How does a small helical protein hold on to a β-sheet surface where greasy side chains, charged groups and backbone hydrogen-bonding sites lie side by side? It has to cover the nonpolar patches without leaving polar groups buried and unpaired. That is the problem posed by this site on an SRPBCC domain-containing protein from Nocardiaceae, which spans several strands, nearby loops and part of a helix.

The target sequence is: MSNREFTLVRIFDAPRDLVFRAWIEPEQIAEWAGPQGFTTRRDSIVAEPVPGGRYESIMVSDADGTEYRSAGVFREIVEPERLVFTWGDPTGDGGPEHDSVITVTFTDAGNGKTALNFHLLAPGPLSPDDSAAHGWGQSLDRLARTVAKG

The starting design, a 77-residue minibinder with two helices, is: SDGRPLPKAERERVIREFQEHIRDLERLLRRAQARLAELLASGKATDRQIQNVRNNIAELQLSIQQVVDIIADLRAQ

Folding the sequences together gives this model.
Amino acid sequence: MSNREFTLVRIFDAPRDLVFRAWIEPEQIAEWAGPQGFTTRRDSIVAEPVPGGRYESIMVSDADGTEYRSAGVFREIVEPERLVFTWGDPTGDGGPEHDSVITVTFTDAGNGKTALNFHLLAPGPLSPDDSAAHGWGQSLDRLARTVAKG
Amino acid sequence: SDGRPLPKAERERVIREFQEHIRDLERLLRRAQARLAELLASGKATDRQIQNVRNNIAELQLSIQQVVDIIADLRAQ
């Protein structure tokens, strides 16, 4: 595999506009973003949902308080069906060309349900510590609980 | 957004989209399974590398099942 790539699909018991807004509204992002055992700080969240806008957060390990910064920019926003943004560690060695590109699509599946397709593509080989698919899967499972409440 | 079933033409269109998703997910699953076999055969892969690929396989399998389930729901509408 020459690039890091994975896709996740999840079905949500919520309409597209609700699921979509959970990705761009900081109060909602704070409820779901991050794998199990992490909490995303509300006061760290920047979501400027326009092309070129900032998309940033800090998640904090519940176990020891270690902070993990993530940052990127929005590239495409077609509410309520599609988001494209870059995502990476701003303290790392790479520039934007080394960031992940995440594409999220939201499909109306009828009966108040949404199918979310999450695609991540990043350059380079898998790193020894790459657990991105598992972590994003846990975050998406938290999102499902967040949007099910309305 | 109102909880109604999709109109028939839209249902058929969405089912075709999801069938494309299944084909893509199955291709990625085969690649991940091949990567796992390669790591195991090498004798030099770390436990973390192996576990990351196993987790990726599990996520792909879950995603395929999600798409299979929603196609069945759409056909029942």

All structures here, and all verdicts on whether binding rises, falls or holds steady, are computed rather than measured. Each round makes several substitutions in the running best, initially the starting design, and is compared with it. Substitutions always refer to the binder, and target residues are identified as such.

## Round 1

What does Leu6Tyr/Leu25Val do in the binder's opening loop and first helix? It brings a large predicted loss. Leu6 lies across target residues Asp108, Ala109 and Gly110, whereas tyrosine engages only Asp108, adding a hydrogen bond to its backbone. Nearby, the binder's Arg4 loses its backbone bond to target Asn111, so the bigger ring may disturb the loop. Val25 still touches target Thr7.

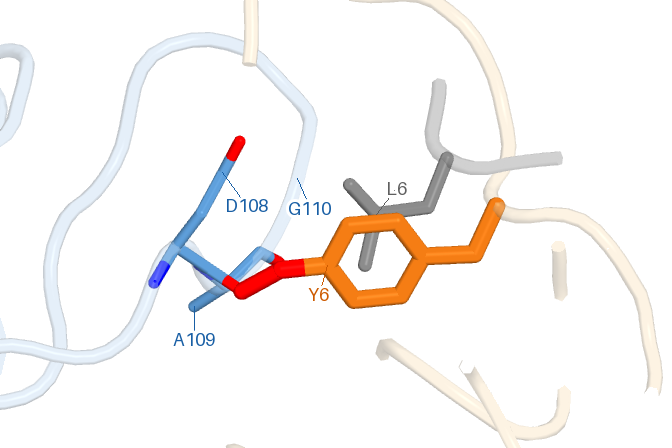
Leu6Tyr is shown with the old side chain in gray, the new one in orange, and target Asp108, Ala109 and Gly110 in blue. The close-ups each come from a single predicted structure, whose polar contacts are dashed; some don't hold up in repeat predictions, and the text doesn't count them.

## Round 2

How does Ala32Val/Asn52Gln/Glu59Trp/Leu62Glu fare? It is predicted to impair binding severely, and no reliable complex emerges. In the starting design, Glu59 on the second helix forms a salt bridge with target Arg10, while Leu62 rests against that same arginine. Tryptophan cannot supply the charge, which is one plausible cause among four changes.

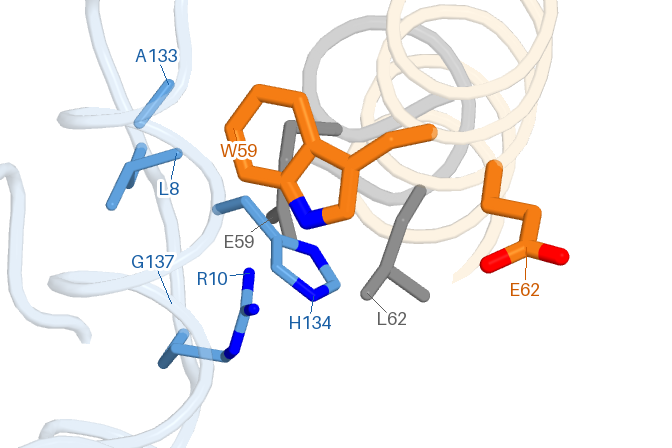
Glu59Trp and Leu62Glu are shown with target Leu8, Arg10 and His134.

## Round 3

What comes of Val67Met/Ile70Val, two hydrophobic exchanges in the second helix? The result is a predicted loss. Methionine preserves the contact of position 67 with target Val9. Ile70 spans target Ile11 and Ala109, but valine, one carbon smaller, reaches only Ile11. Poorer coverage of this nonpolar patch may be the cost.

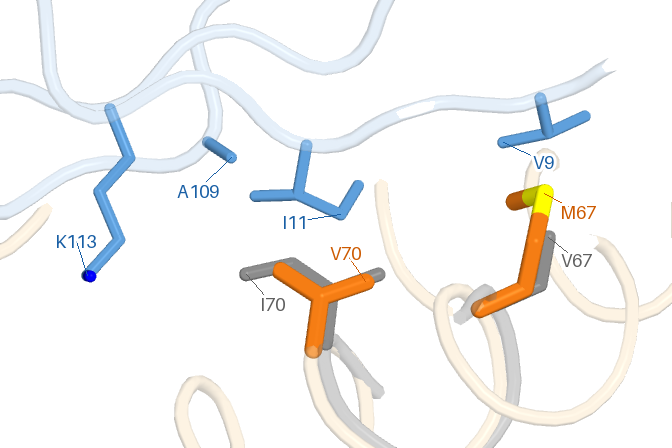
Ile70Val and Val67Met appear beside target Val9, Ile11 and Ala109.

## Round 4

Where does Gly3Ile/Val14Leu/Glu17Gln/Ser63Asp lead? To a large predicted loss, with the binder's placement left uncertain. Val14 and Glu17 originally meet target Thr107, and Ser63 sits against target Leu8 and Val9, hydrogen-bonding to the Val9 backbone. Aspartate lacks serine's hydroxyl and would press a charge against the strand, a likely difficulty that this round does not isolate.

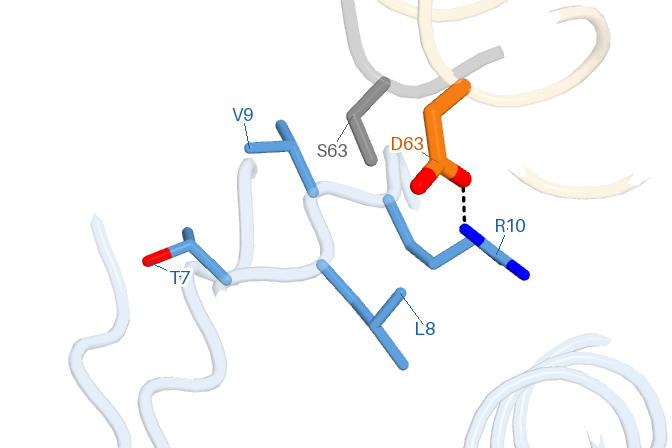
Ser63Asp is shown against the target strand from Thr7 to Arg10.

## Round 5

What happens with Leu6Ala/Leu60Asp? Predicted binding falls sharply. Alanine is too short to keep Leu6's hold on the target loop, and Asp60 gives up a faint contact with target Thr7. The binder shifts: its Arg31 pairs with target Asp130, while Glu59 and Leu62 stop resting on target Leu8 and Arg10. The new contacts apparently do not make up for the old.

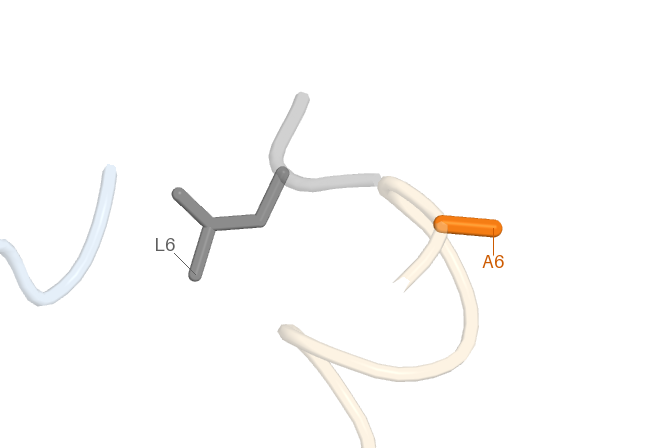
Leu6Ala is shown with the old binder laid onto the new pose and no target residue near enough to draw.

## Round 6

How does the design respond to Leu28Ser/Ser63Leu, one substitution in each helix? The predicted loss is large, and the complex cannot be modelled with confidence. Leu28 only grazes target Glu5 and Thr7 beforehand, whereas Ser63 bonds to the target's Val9 backbone. A leucine side chain cannot make that bond, and its bulk may hold the helix off the strand.

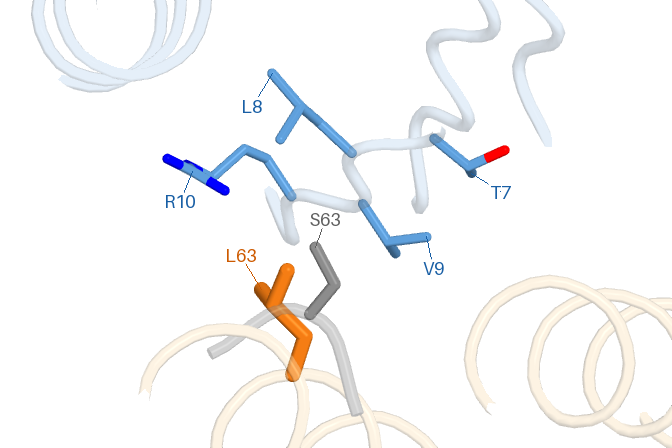
Ser63Leu appears with target Thr7, Leu8, Val9 and Arg10.

## Round 7

What is the effect of Leu6Ala/Val14Phe/Leu28Phe/Leu62Glu? Together they are predicted to impair binding. Both rings find partners, Phe14 at target Thr107 and Asp108, and Phe28 along target Glu5 to Thr7. However, Ala6 lets go of the target loop, and Glu62 hardly meets target Arg10 despite its opposite charge. Charges need suitable geometry to form a salt bridge.

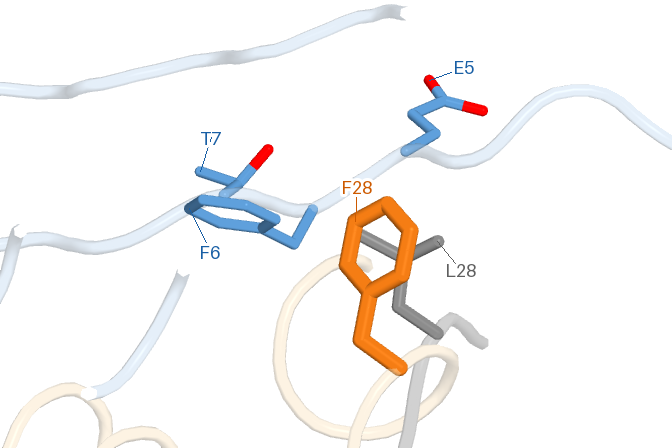
Leu28Phe is shown beside target Glu5, Phe6 and Thr7.

## Round 8

What follows from Arg4Leu/Leu39Glu, in the opening loop and first helix? A predicted gain, making this the running best. Position 4 keeps its bond to target Asn111, which joins two backbones and needs no particular side chain. Glu39 reaches target Pro128, where leucine had no stable contact, and the binder's Arg31 and Gln49 gain hydrogen bonds to target Asn3 and Asp129. The broader footprint may explain the result.

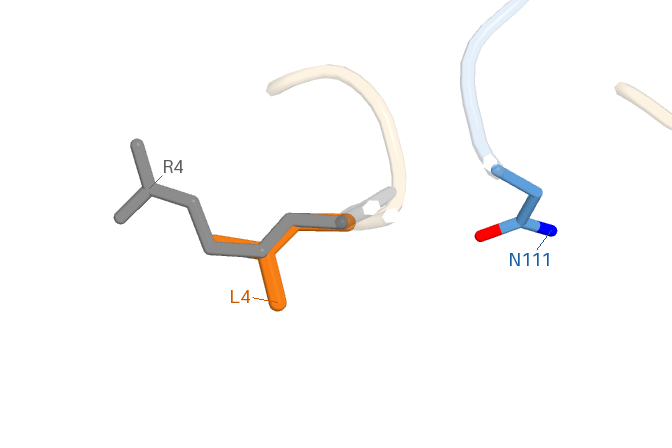
Arg4Leu is shown next to target Asn111.

## Round 9

How does Gln49Trp/Glu59Met, in the second helix, compare? It gives a large predicted loss. Trp49 lies against target Ser127 and Pro128 but drops the hydrogen bond to target Asp129. Met59 still touches target Leu8, yet loses both the salt bridge to target Arg10 and the hydrogen bond to target His134. Nonpolar contact seems a poor trade for these polar links.

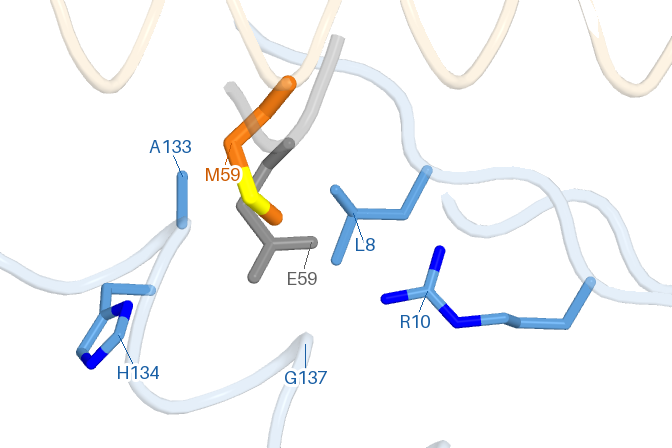
Glu59Met appears among target Leu8, Arg10 and His134.

## Round 10

What does Ser1His/Asn52Arg bring? The pair is predicted to impair binding greatly. Ser1 and Asn52 hydrogen-bond to the target backbone at Gly112 and Pro128, respectively, and neither larger replacement does so. His1 merely brushes target Pro15 and Asp108, and Arg52 rests on target Ser131. Binder residues 28, 31 and 39 also lose contacts, suggesting that the disturbance spreads.

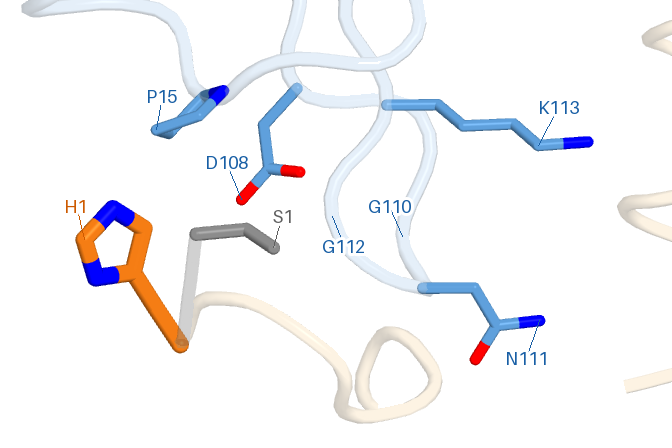
Ser1His is shown with target Pro15, Asp108 and Gly112.

## Round 11

How does Arg31Lys/Glu59Lys/Leu60Gln/Leu74Tyr turn out? It produces a large predicted loss and no trustworthy bound structure. In the running best, Arg31 pairs with target Glu5, and Glu59 with target Arg10. Lysine keeps the first charge but reverses the second, so repulsion from that arginine is a reasonable suspect, though the other substitutions may contribute.

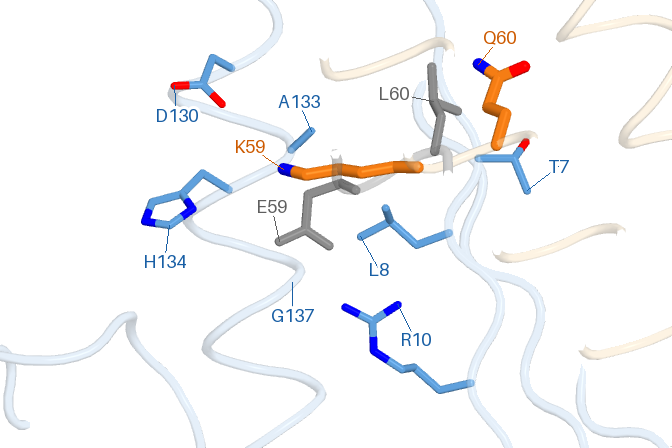
Glu59Lys and Leu60Gln appear with target Thr7, Leu8, Arg10 and His134.

## Round 12

What should we expect from Arg27Lys/Gln66His? The outcome is a predicted loss. Lys27 does not sustain arginine's salt bridge with target Glu5. His66 lies against target Val9 and Arg10 but lacks glutamine's hydrogen bond to the target's Ile11 backbone. The binder's Glu39 and Gln49 also release target Pro128 and Asp129, so the cost may arise away from the substituted sites.

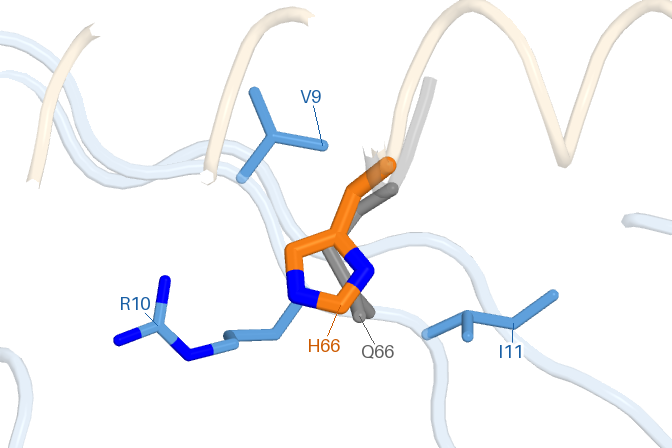
Gln66His is shown alongside target Val9, Arg10 and Ile11.

## Round 13

Which way does Asp24Leu/Arg31Asp/Gln49Arg/Ser63Thr move the design? Toward a large predicted loss. Reversing the charge at position 31 removes its links to target Asn3 and Glu5, and Arg49 loses the bond to target Asp129. Thr63 still sits on target Leu8 and Val9 but no longer bonds to the backbone, perhaps because its extra methyl misdirects the hydroxyl. Position 24 makes no lasting contact either way.

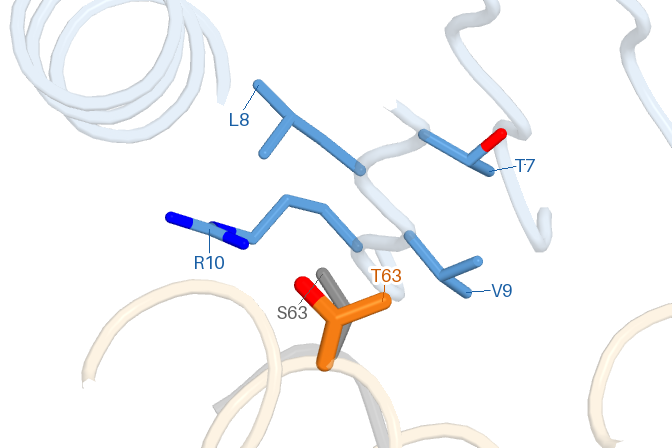
Ser63Thr appears against target residues Thr7 to Arg10.

## Round 14

What results from Ser1His/Asn52Ala/Asn56Tyr/Gln66Ala? These substitutions are predicted to impair binding. Each removes a hydrogen bond to the target backbone, at Gly112, Pro128, Asp130 and Ile11 in turn. His1 now touches target Pro15, and Tyr56 meets target Phe6 and Ala133, but the binder's Leu28 comes away from the strand. On balance, the new packing seems insufficient.

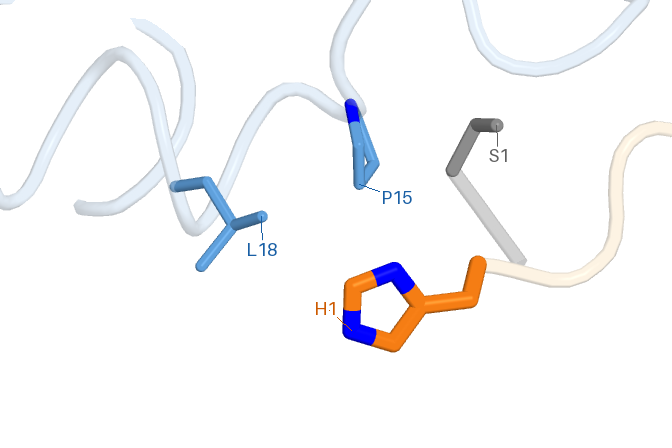
Ser1His is shown near target Pro15 and Leu18, with the old binder laid onto the new pose.

## Round 15

What difference does Leu4Arg/Leu25Ile make? It is predicted to improve binding and becomes the running best. The restored Arg4 keeps the backbone bond to target Asn111, and Ile25 touches target Thr7 as leucine did. Elsewhere, the binder's Asn56 gains a bond to the backbone of target His134, and Ile70 trades target Ala109 for Ala115. These small rearrangements do not clearly explain the gain.

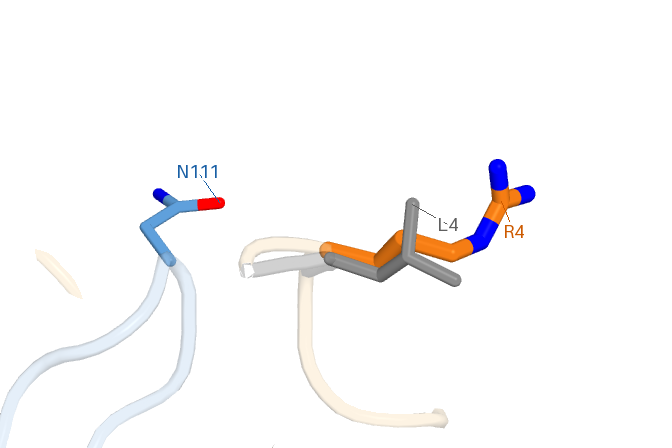
Leu4Arg appears beside target Asn111.

## Round 16

How does Glu26Leu/Asn55Gly/Asn56Tyr/Gln66Ala perform? It yields a predicted loss. Position 26 stays off the interface, but Gly55 gives up most of the contact with target His134, and glycine tends to destabilize helices. Tyr56 and Ala66 touch the target without their predecessors' hydrogen bonds to its backbone. Binder residues 25, 27 and 28 also lose contacts, hinting at a poorer seat for the first helix.

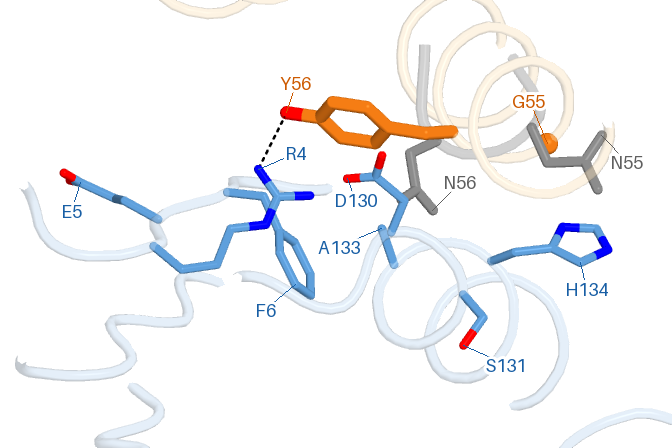
Asn56Tyr and Asn55Gly are shown with target Phe6, Asp130, Ala133 and His134.

## Round 17

What happens under His21Trp/Glu39Leu/Asn56Leu/Leu74Val? There is a predicted gain, and all four pass into the running best. His21 on the first helix meets only target Asn117, whereas tryptophan's broad ring covers target Val9, Ala115, Leu116 and Asn117. Leu56 exchanges hydrogen bonds for contact with target Phe6. Leu39 still meets target Pro128, and Val74 largely withdraws from target Ala109. Added nonpolar burial at 21 and 56 is a plausible explanation, though neither is tested alone.

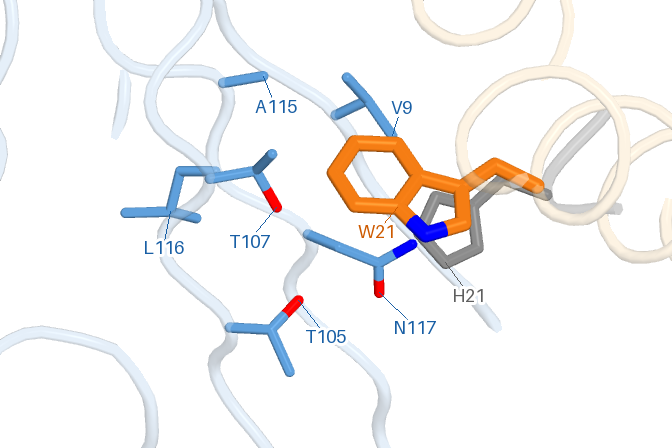
His21Trp appears with target Val9, Ala115, Leu116 and Asn117.

## Round 18

Where does Leu6Ser/Leu28Gln/Asn55Leu/Gln66Met leave the design? Predicted binding is about unchanged, and the running best stays. Ser6 releases the target loop, and the binder's Ser1 and Arg4 lose hydrogen bonds there. Gln28, meanwhile, keeps leucine's contacts and bonds to both the backbone and side chain of target Thr7, which may compensate. Leu55 and Met66 retain their predecessors' partners.

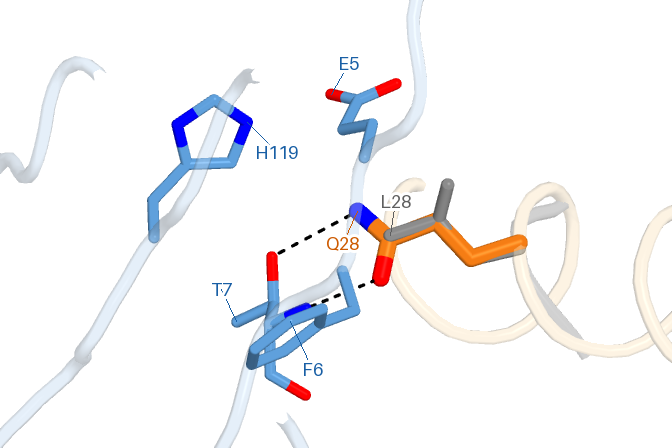
Leu28Gln is shown with target Glu5, Phe6 and Thr7.

## Round 19

What does Arg27Lys/Arg35Lys/Gln66Lys/Val74Asn do? It leaves predicted binding roughly level and is not carried forward. Lys27 loses the salt bridge to target Glu5, and Lys66 only skims target Val9 and Ile11. In return, Lys35 lies against target Leu126 and Pro128, and Asn74 bonds to the target's Ala109 backbone. These exchanges may cancel, or each may matter little.

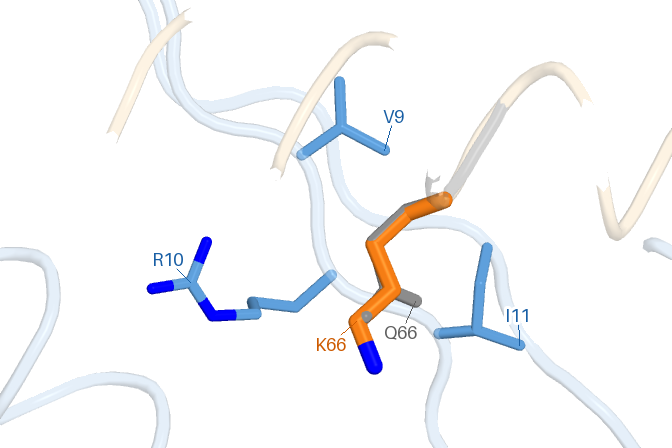
Gln66Lys appears beside target Val9, Arg10 and Ile11.

## What the target wants

The best design overall comes from round 17 and shows a large predicted gain over the start. With positions 4 and 39 back at their original residues, its net substitutions are His21Trp/Leu25Ile/Asn56Leu/Leu74Val.

Its sequence is: SDGRPLPKAERERVIREFQEWIRDIERLLRRAQARLAELLASGKATDRQIQNVRNLIAELQLSIQQVVDIIADVRAQ

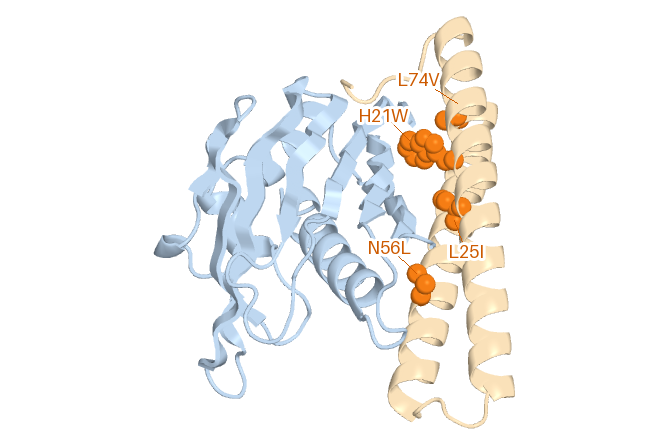
The final complex is shown with the target in pale blue, the binder in pale orange, and side chains that differ from the start as orange spheres.

The predictions favor a second helix that fits closely along the target strand around Val9. They prefer a small serine at binder position 63, bonded to the strand's backbone, and glutamate at 59, paired with target Arg10. Every variant replacing either shows a large predicted loss, although always alongside other substitutions.

Around this polar pair, the predictions favor hydrophobic cover: a broad aromatic at 21 over target Val9 and Ala115 to Asn117, Phe18 at target Thr107 and Ala115, Ile25 at target Thr7, Leu56 at target Phe6, and Val67 and Ile70 at target Val9 and Ile11. At the rim, the favored design uses Arg31 to pair with target Glu5, and small polar residues at 1 and 52 to bond to the backbone of target loops.

There appears to be more freedom at position 4, which bonds through its backbone, and at 39, where leucine and glutamate can both reach target Pro128. Positions 6, 28 and 66 tolerate change in some combinations. The predictions argue most consistently against adding bulk or charge at 63, removing or reversing the charge at 59, and giving up hydrogen bonds to the target backbone without well-fitting contacts in return.